# Side-chain requirements of a minibinder against a rubrerythrin domain

The surface covered by the binder was a helical face of a rubrerythrin diiron-binding domain-containing protein from Bacillales, where exposed hydrophobic side chains lay beside basic and acidic ones. The binder, a 63-residue miniprotein, met this face with its first two helices. Every structure and binding outcome described here was predicted by computation, and none was measured.

Target sequence: MYPHNYSYWPYQWYPRTEGAADAMAQVKDLEKALSGEYSAIQCYARLAESAPNQAEKDRILEIRKDEERHYRQFAALYTSLTGREPAPQLEACPANHREGLLFAFRDEQETVDFYNEAADRAQTPAVKDAFRRAALDEQNHAVWFLSFLTLPAMADGKKR

Starting binder: QVTFGEFKRAIIRLWRRAKAAEEAGEITEAEFDRILESFIDHWVETGTVPDVDDPDVLEYLRR

Each candidate was made from, and compared with, the best design so far. Residues numbered up to 63 denote the binder, and higher numbers the target.

## 1. F4L and K8Q

Together, F4L and K8Q gave a large predicted loss. In helix 1, Phe4 had rested against the target's Leu146 and Ser147, and Lys8 against Val143 and Leu146. Leu4 met Met154 instead, while Gln8 only grazed the lysine's partners. Poorer coverage of Leu146 may have been responsible, but neither substitution was tested alone.

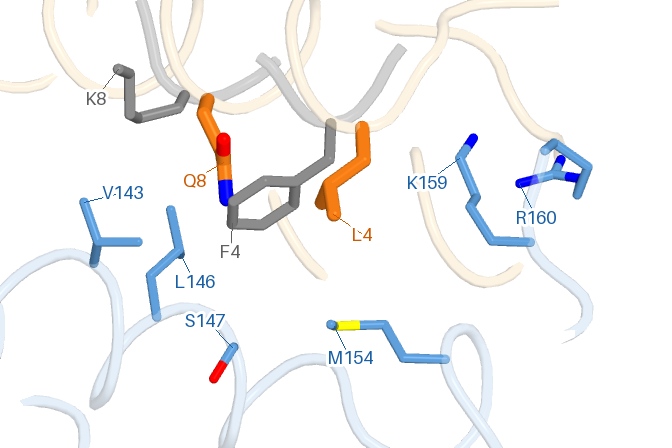
F4L and K8Q near Val143, Leu146, Ser147 and Met154, with old side chains gray, new ones orange and target residues blue. Only one of the repeated predictions is pictured each time, with dashes for its possible hydrogen bonds; some don't hold up in repeat predictions, and the text doesn't count them.

## 2. F7V and K8D

With F7V and K8D, the candidate came out far behind in the prediction. Both original helix 1 residues had touched the target's Leu146, and the variant could not be placed reliably. A smaller side chain and a carboxylate beside a hydrophobic patch were both plausible causes.

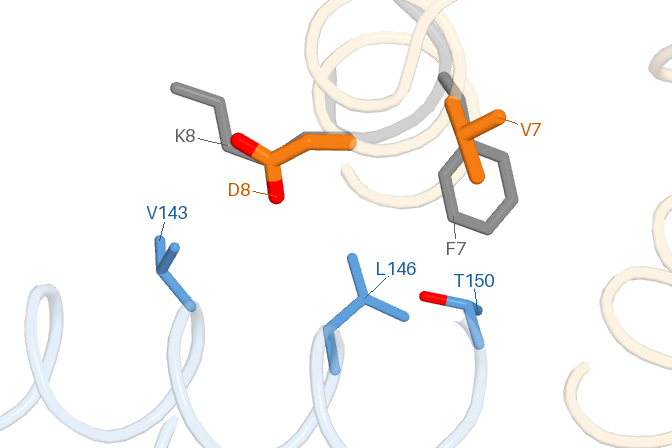
F7V and K8D beside the target's Val143, Leu146 and Thr150.

## 3. I40A

Computed binding went down sharply with I40A. Ile40, in helix 2, had nestled against the target's Leu146 and Leu149, and without it no dependable arrangement emerged. Alanine's methyl group was probably too small to fill that space.

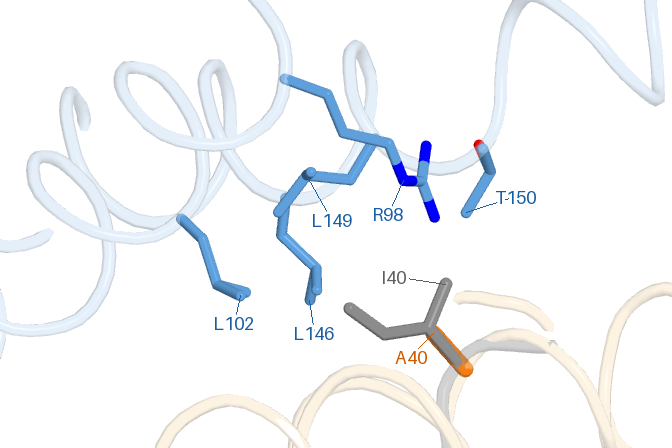
I40A, overlaid on the earlier design's pose, near the target's Leu146, Leu149 and Thr150.

## 4. V44A

V44A made the design less likely to bind, by the model. Farther along helix 2, Val44 had covered the target's Thr150 and Ala153, whereas alanine only brushed Thr150. Ile40 gained contact with Thr150, apparently without making up for the lost packing.

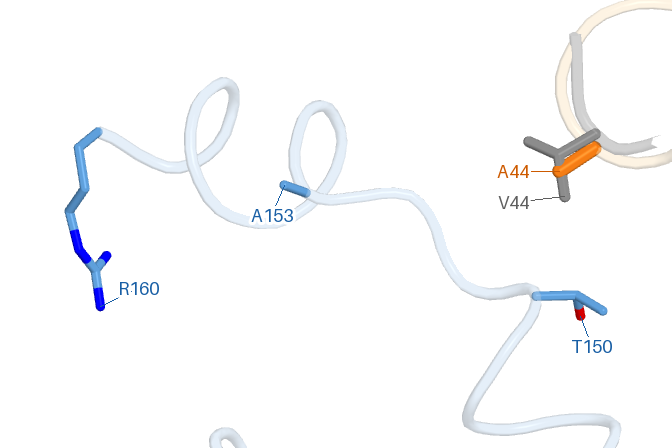
V44A opposite the target's Thr150 and Ala153.

## 5. F7A

F7A produced a large predicted loss. Alanine gave up the ring's contact with the target's Leu146, and Ile12 and Lys19 also lost their packing, although Trp43 now reached Leu146. This suggested that Phe7 helped seat helix 1 as a whole.

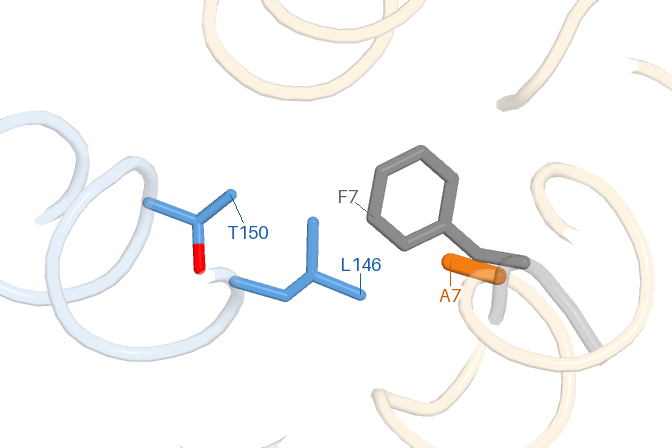
F7A facing the target's Leu146 and Thr150.

## 6. F7Y

The F7Y candidate fell far behind in the prediction. Tyrosine still touched the target's Leu146 and added a hydrogen bond to Thr150, but Phe4 parted from Leu146 and Val44 from Thr150. Accommodating the hydroxyl seemed to disturb neighbouring packing, implying a site closely fitted to phenylalanine.

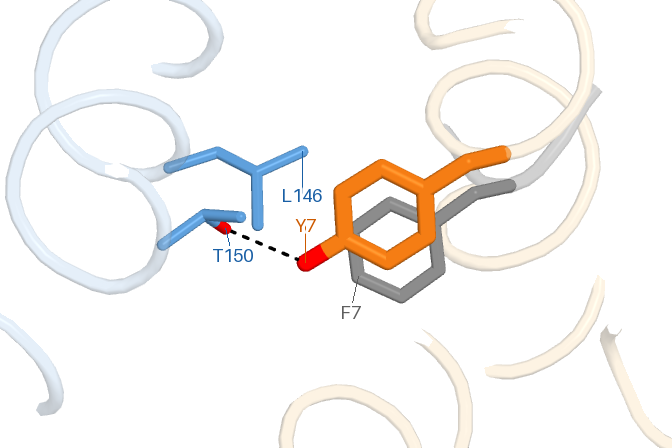
F7Y with the target's Leu146 and Thr150.

## 7. D33S

D33S left computed binding essentially unchanged and was not retained. In helix 2, Asp33's salt bridge to the target's Arg106 became a serine hydrogen bond, while Ile12 lost contact with Gln109 and Trp15 with Arg106. A short, neutral polar group appeared adequate in this background.

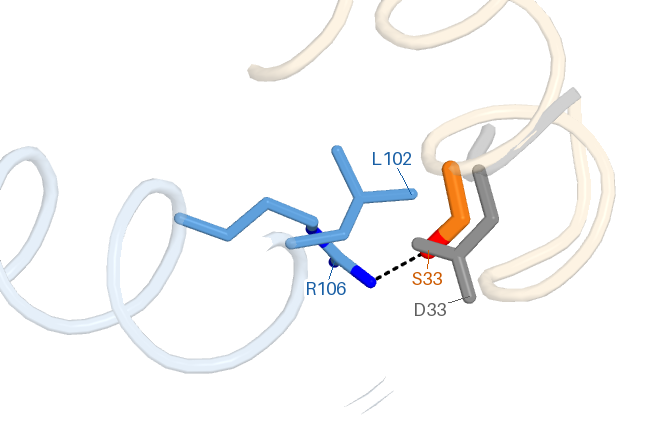
D33S near the target's Leu102 and Arg106.

## 8. K8I and L61F

Pairing K8I with L61F brought a predicted loss. Ile8 kept the lysine's target partners, Val143 and Leu146, and position 61 in helix 3 had no stable contact before or after. Elsewhere, Phe4, Ile12 and Trp15 lost some packing, and Glu22 approached the target's like-charged Glu110. These shifts could not be assigned to either substitution.

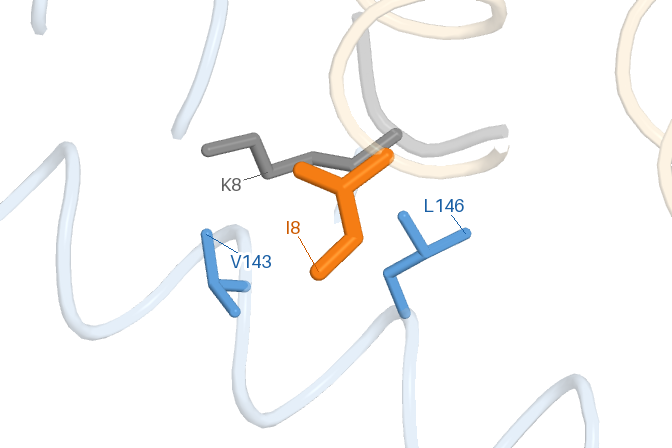
K8I beside the target's Val143 and Leu146.

## 9. I11V and E29D

Combining I11V with E29D brought a predicted gain, and this candidate replaced the starting binder as the best design so far. In helix 1, Val11 preserved packing against the target's Phe105 and Leu146. In helix 2, the shorter Asp29 kept the salt bridge to Arg106 and added a backbone hydrogen bond. That bond may have steadied the arginine, although the substitutions were never separated.

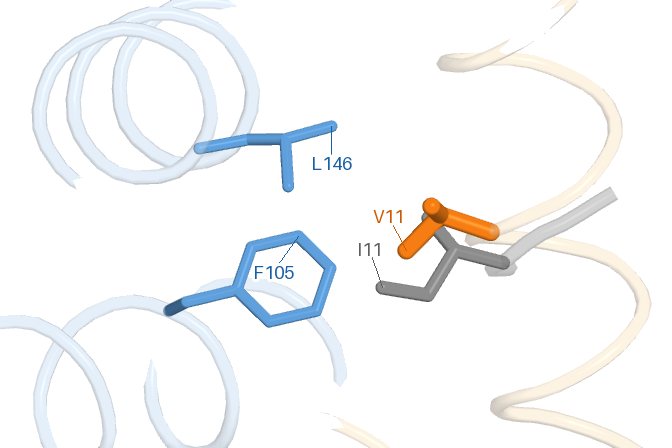
I11V against the target's Phe105 and Leu146.

## 10. R16Y and D41Y

R16Y and D41Y made binding far less likely, by the model. Arg16 in helix 1 had formed a salt bridge with the target's Asp113, and Asp41 in helix 2 with Arg98. Neutral tyrosines could sustain neither, perhaps explaining why the variant found no convincing position on the target.

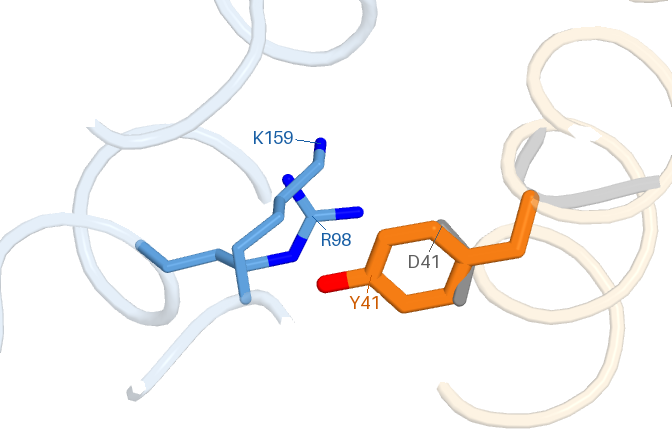
D41Y, overlaid on the earlier design's pose, near the target's Arg98 and Lys159.

## 11. R16Y

Alone, R16Y sent computed binding steeply down. Tyrosine lay against the target's Asp113 and hydrogen-bonded to it, but apparently could not replace arginine's charge attraction. This substitution sufficed for a large loss, leaving the effect of D41Y unresolved.

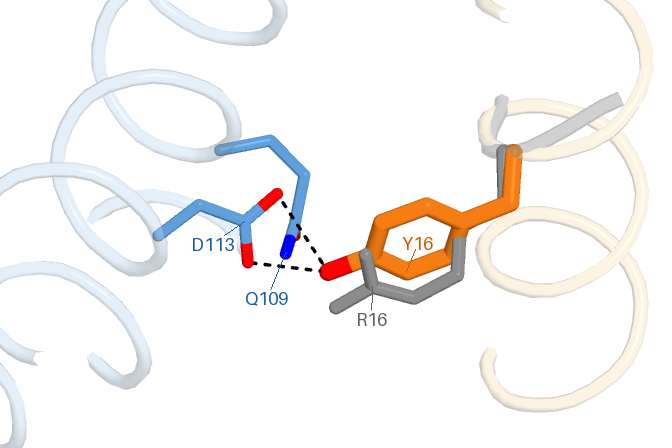
R16Y beside the target's Gln109 and Asp113.

## 12. W15Y and D33Y

The candidate carrying W15Y and D33Y came out about level in the prediction and was not kept. Tyr15 retained tryptophan's packing with the target's Gln109 and Glu110, adding hydrogen bonds to Asp113 and the Glu110 backbone. Tyr33 lost the Arg106 salt bridge but spread across Leu102, Phe103 and Arg106. Gains and losses may have cancelled.

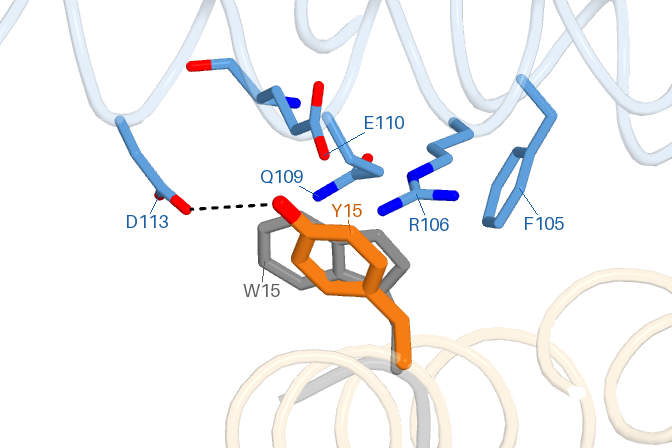
W15Y among the target's Phe105, Gln109, Glu110 and Asp113.

## 13. E22Y

Computed binding went up with E22Y, which was carried forward. In the preceding best design, Glu22 of helix 1 had formed a salt bridge with the target's Arg106, whereas tyrosine made no lasting target contact. The contacts did not explain the gain.

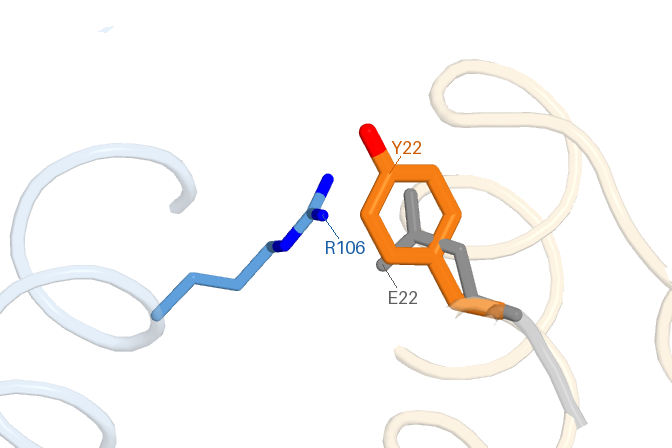
E22Y and the target's Arg106.

## 14. K8S and D33W

A large predicted loss followed K8S and D33W. Ser8 left the target's Val143 and scarcely reached Leu146. Trp33 covered Leu102, Phe103 and Arg106 but gave up the salt bridge, and Lys19 lost its own to Glu110. Lost charge pairing may have outweighed the added packing, though neither substitution was isolated.

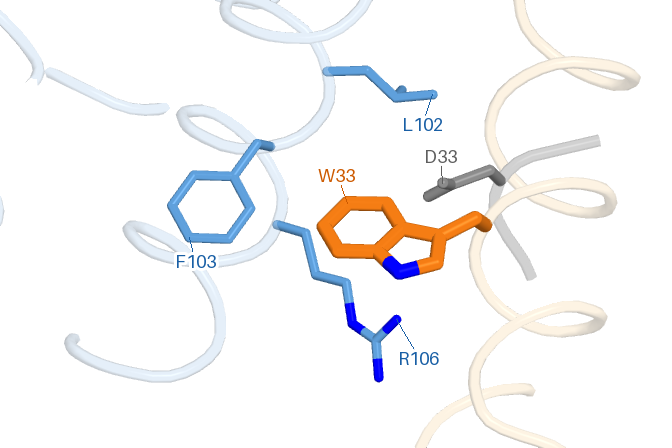
D33W over the target's Leu102, Phe103 and Arg106.

## 15. D33E

D33E put the design far behind in the prediction. Glutamate kept the charge and the contact with the target's Leu102, but not the Arg106 salt bridge, and Asp29's backbone hydrogen bond to that arginine also disappeared. The extra methylene probably misplaced the carboxylate.

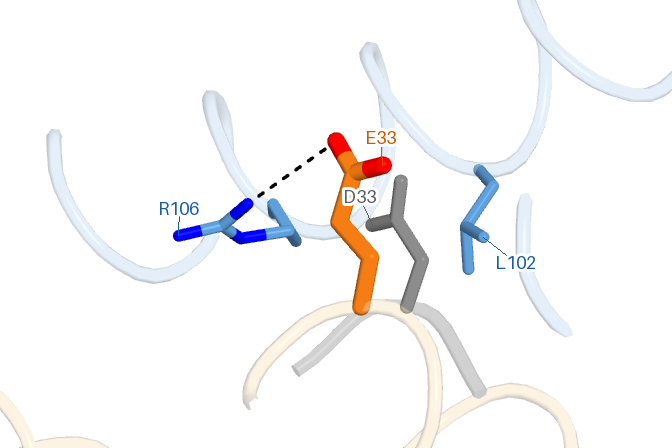
D33E next to the target's Leu102 and Arg106.

## 16. D33Y

With D33Y alone, the design was much less likely to bind, by the model. Tyrosine again traded the salt bridge for broader packing, while Asp29's backbone hydrogen bond and Leu36's contact with the target's Arg106 were lost. Its tolerance in candidate 12 suggested a dependence on context: Tyr15 may have compensated there, or Glu22 may still have supplied a partner for Arg106.

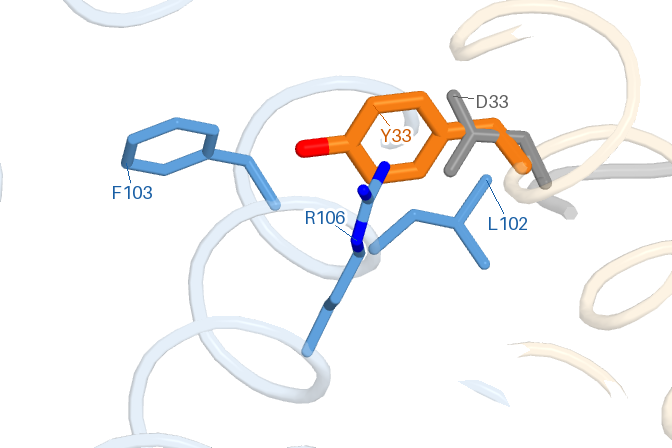
D33Y alongside the target's Leu102, Phe103 and Arg106.

## 17. K8A

K8A came out ahead in the prediction and joined the best design so far. Alanine relinquished the target's Val143 and only skimmed Leu146, while Lys19 gained packing against Glu110. Lysine's contacts were thus dispensable, and alanine's strong helix preference may have helped. The earlier losses involving position 8 all included another substitution, so they had not shown that lysine was needed.

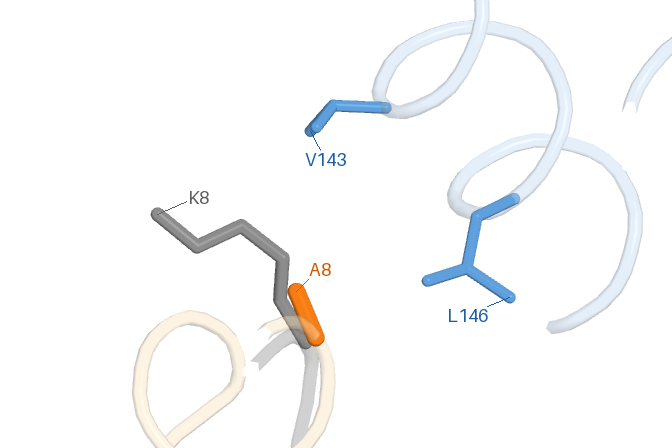
K8A near the target's Val143 and Leu146.

## 18. E37D

E37D made no appreciable predicted difference and was not adopted. The shorter acid in helix 2 kept its salt bridge to the target's Arg98 but no longer touched Leu102, suggesting that this packing contributed little.

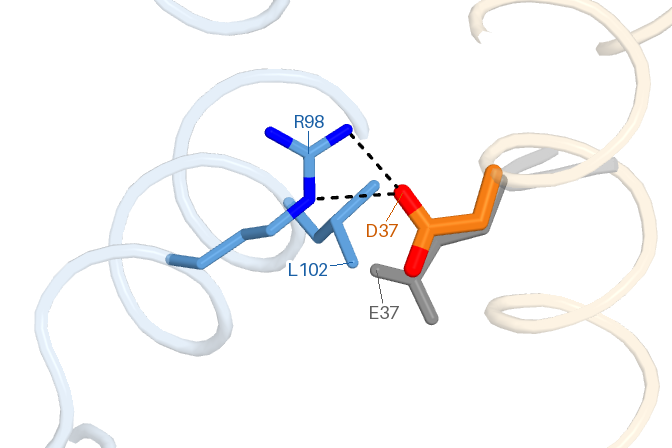
E37D with the target's Arg98 and Leu102.

## The final design and what the predictions favored

The best design overall was candidate 17, which carried K8A, I11V, E22Y and E29D. It came out far ahead of the starting binder in the prediction, with a confidently modelled interface.

Final binder: QVTFGEFARAVIRLWRRAKAAYEAGEITDAEFDRILESFIDHWVETGTVPDVDDPDVLEYLRR

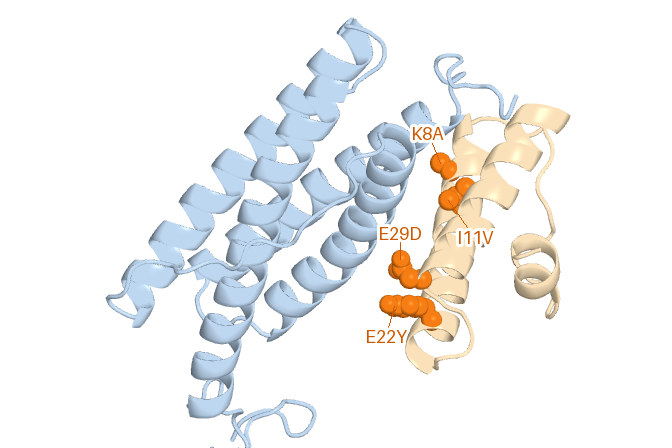
The final complex, with the target pale blue, the binder pale orange and side chains differing from the start as orange spheres.

The predictions favored close hydrophobic coverage of the target's Leu146, Leu149 and Thr150, with phenylalanine at binder position 7, isoleucine at 40 and valine at 44. Alanine at any of these, or tyrosine at 7, was disfavored. Phe4, Val11, Trp15 and Trp43 extended the packed surface, while alanine was preferred to lysine at 8.

Around this patch, the predictions favored well-placed complementary charges: Arg16 facing the target's Asp113, short acids at 29 and 33 facing Arg106, and either acid at 37 facing Arg98 alongside Asp41. Tyrosine was preferred to glutamate at 22, for no evident interfacial reason. The changes to avoid were replacing Arg16 with tyrosine and, in the later background, exchanging Asp33 for a longer acid or an aromatic ring, even where new contacts appeared.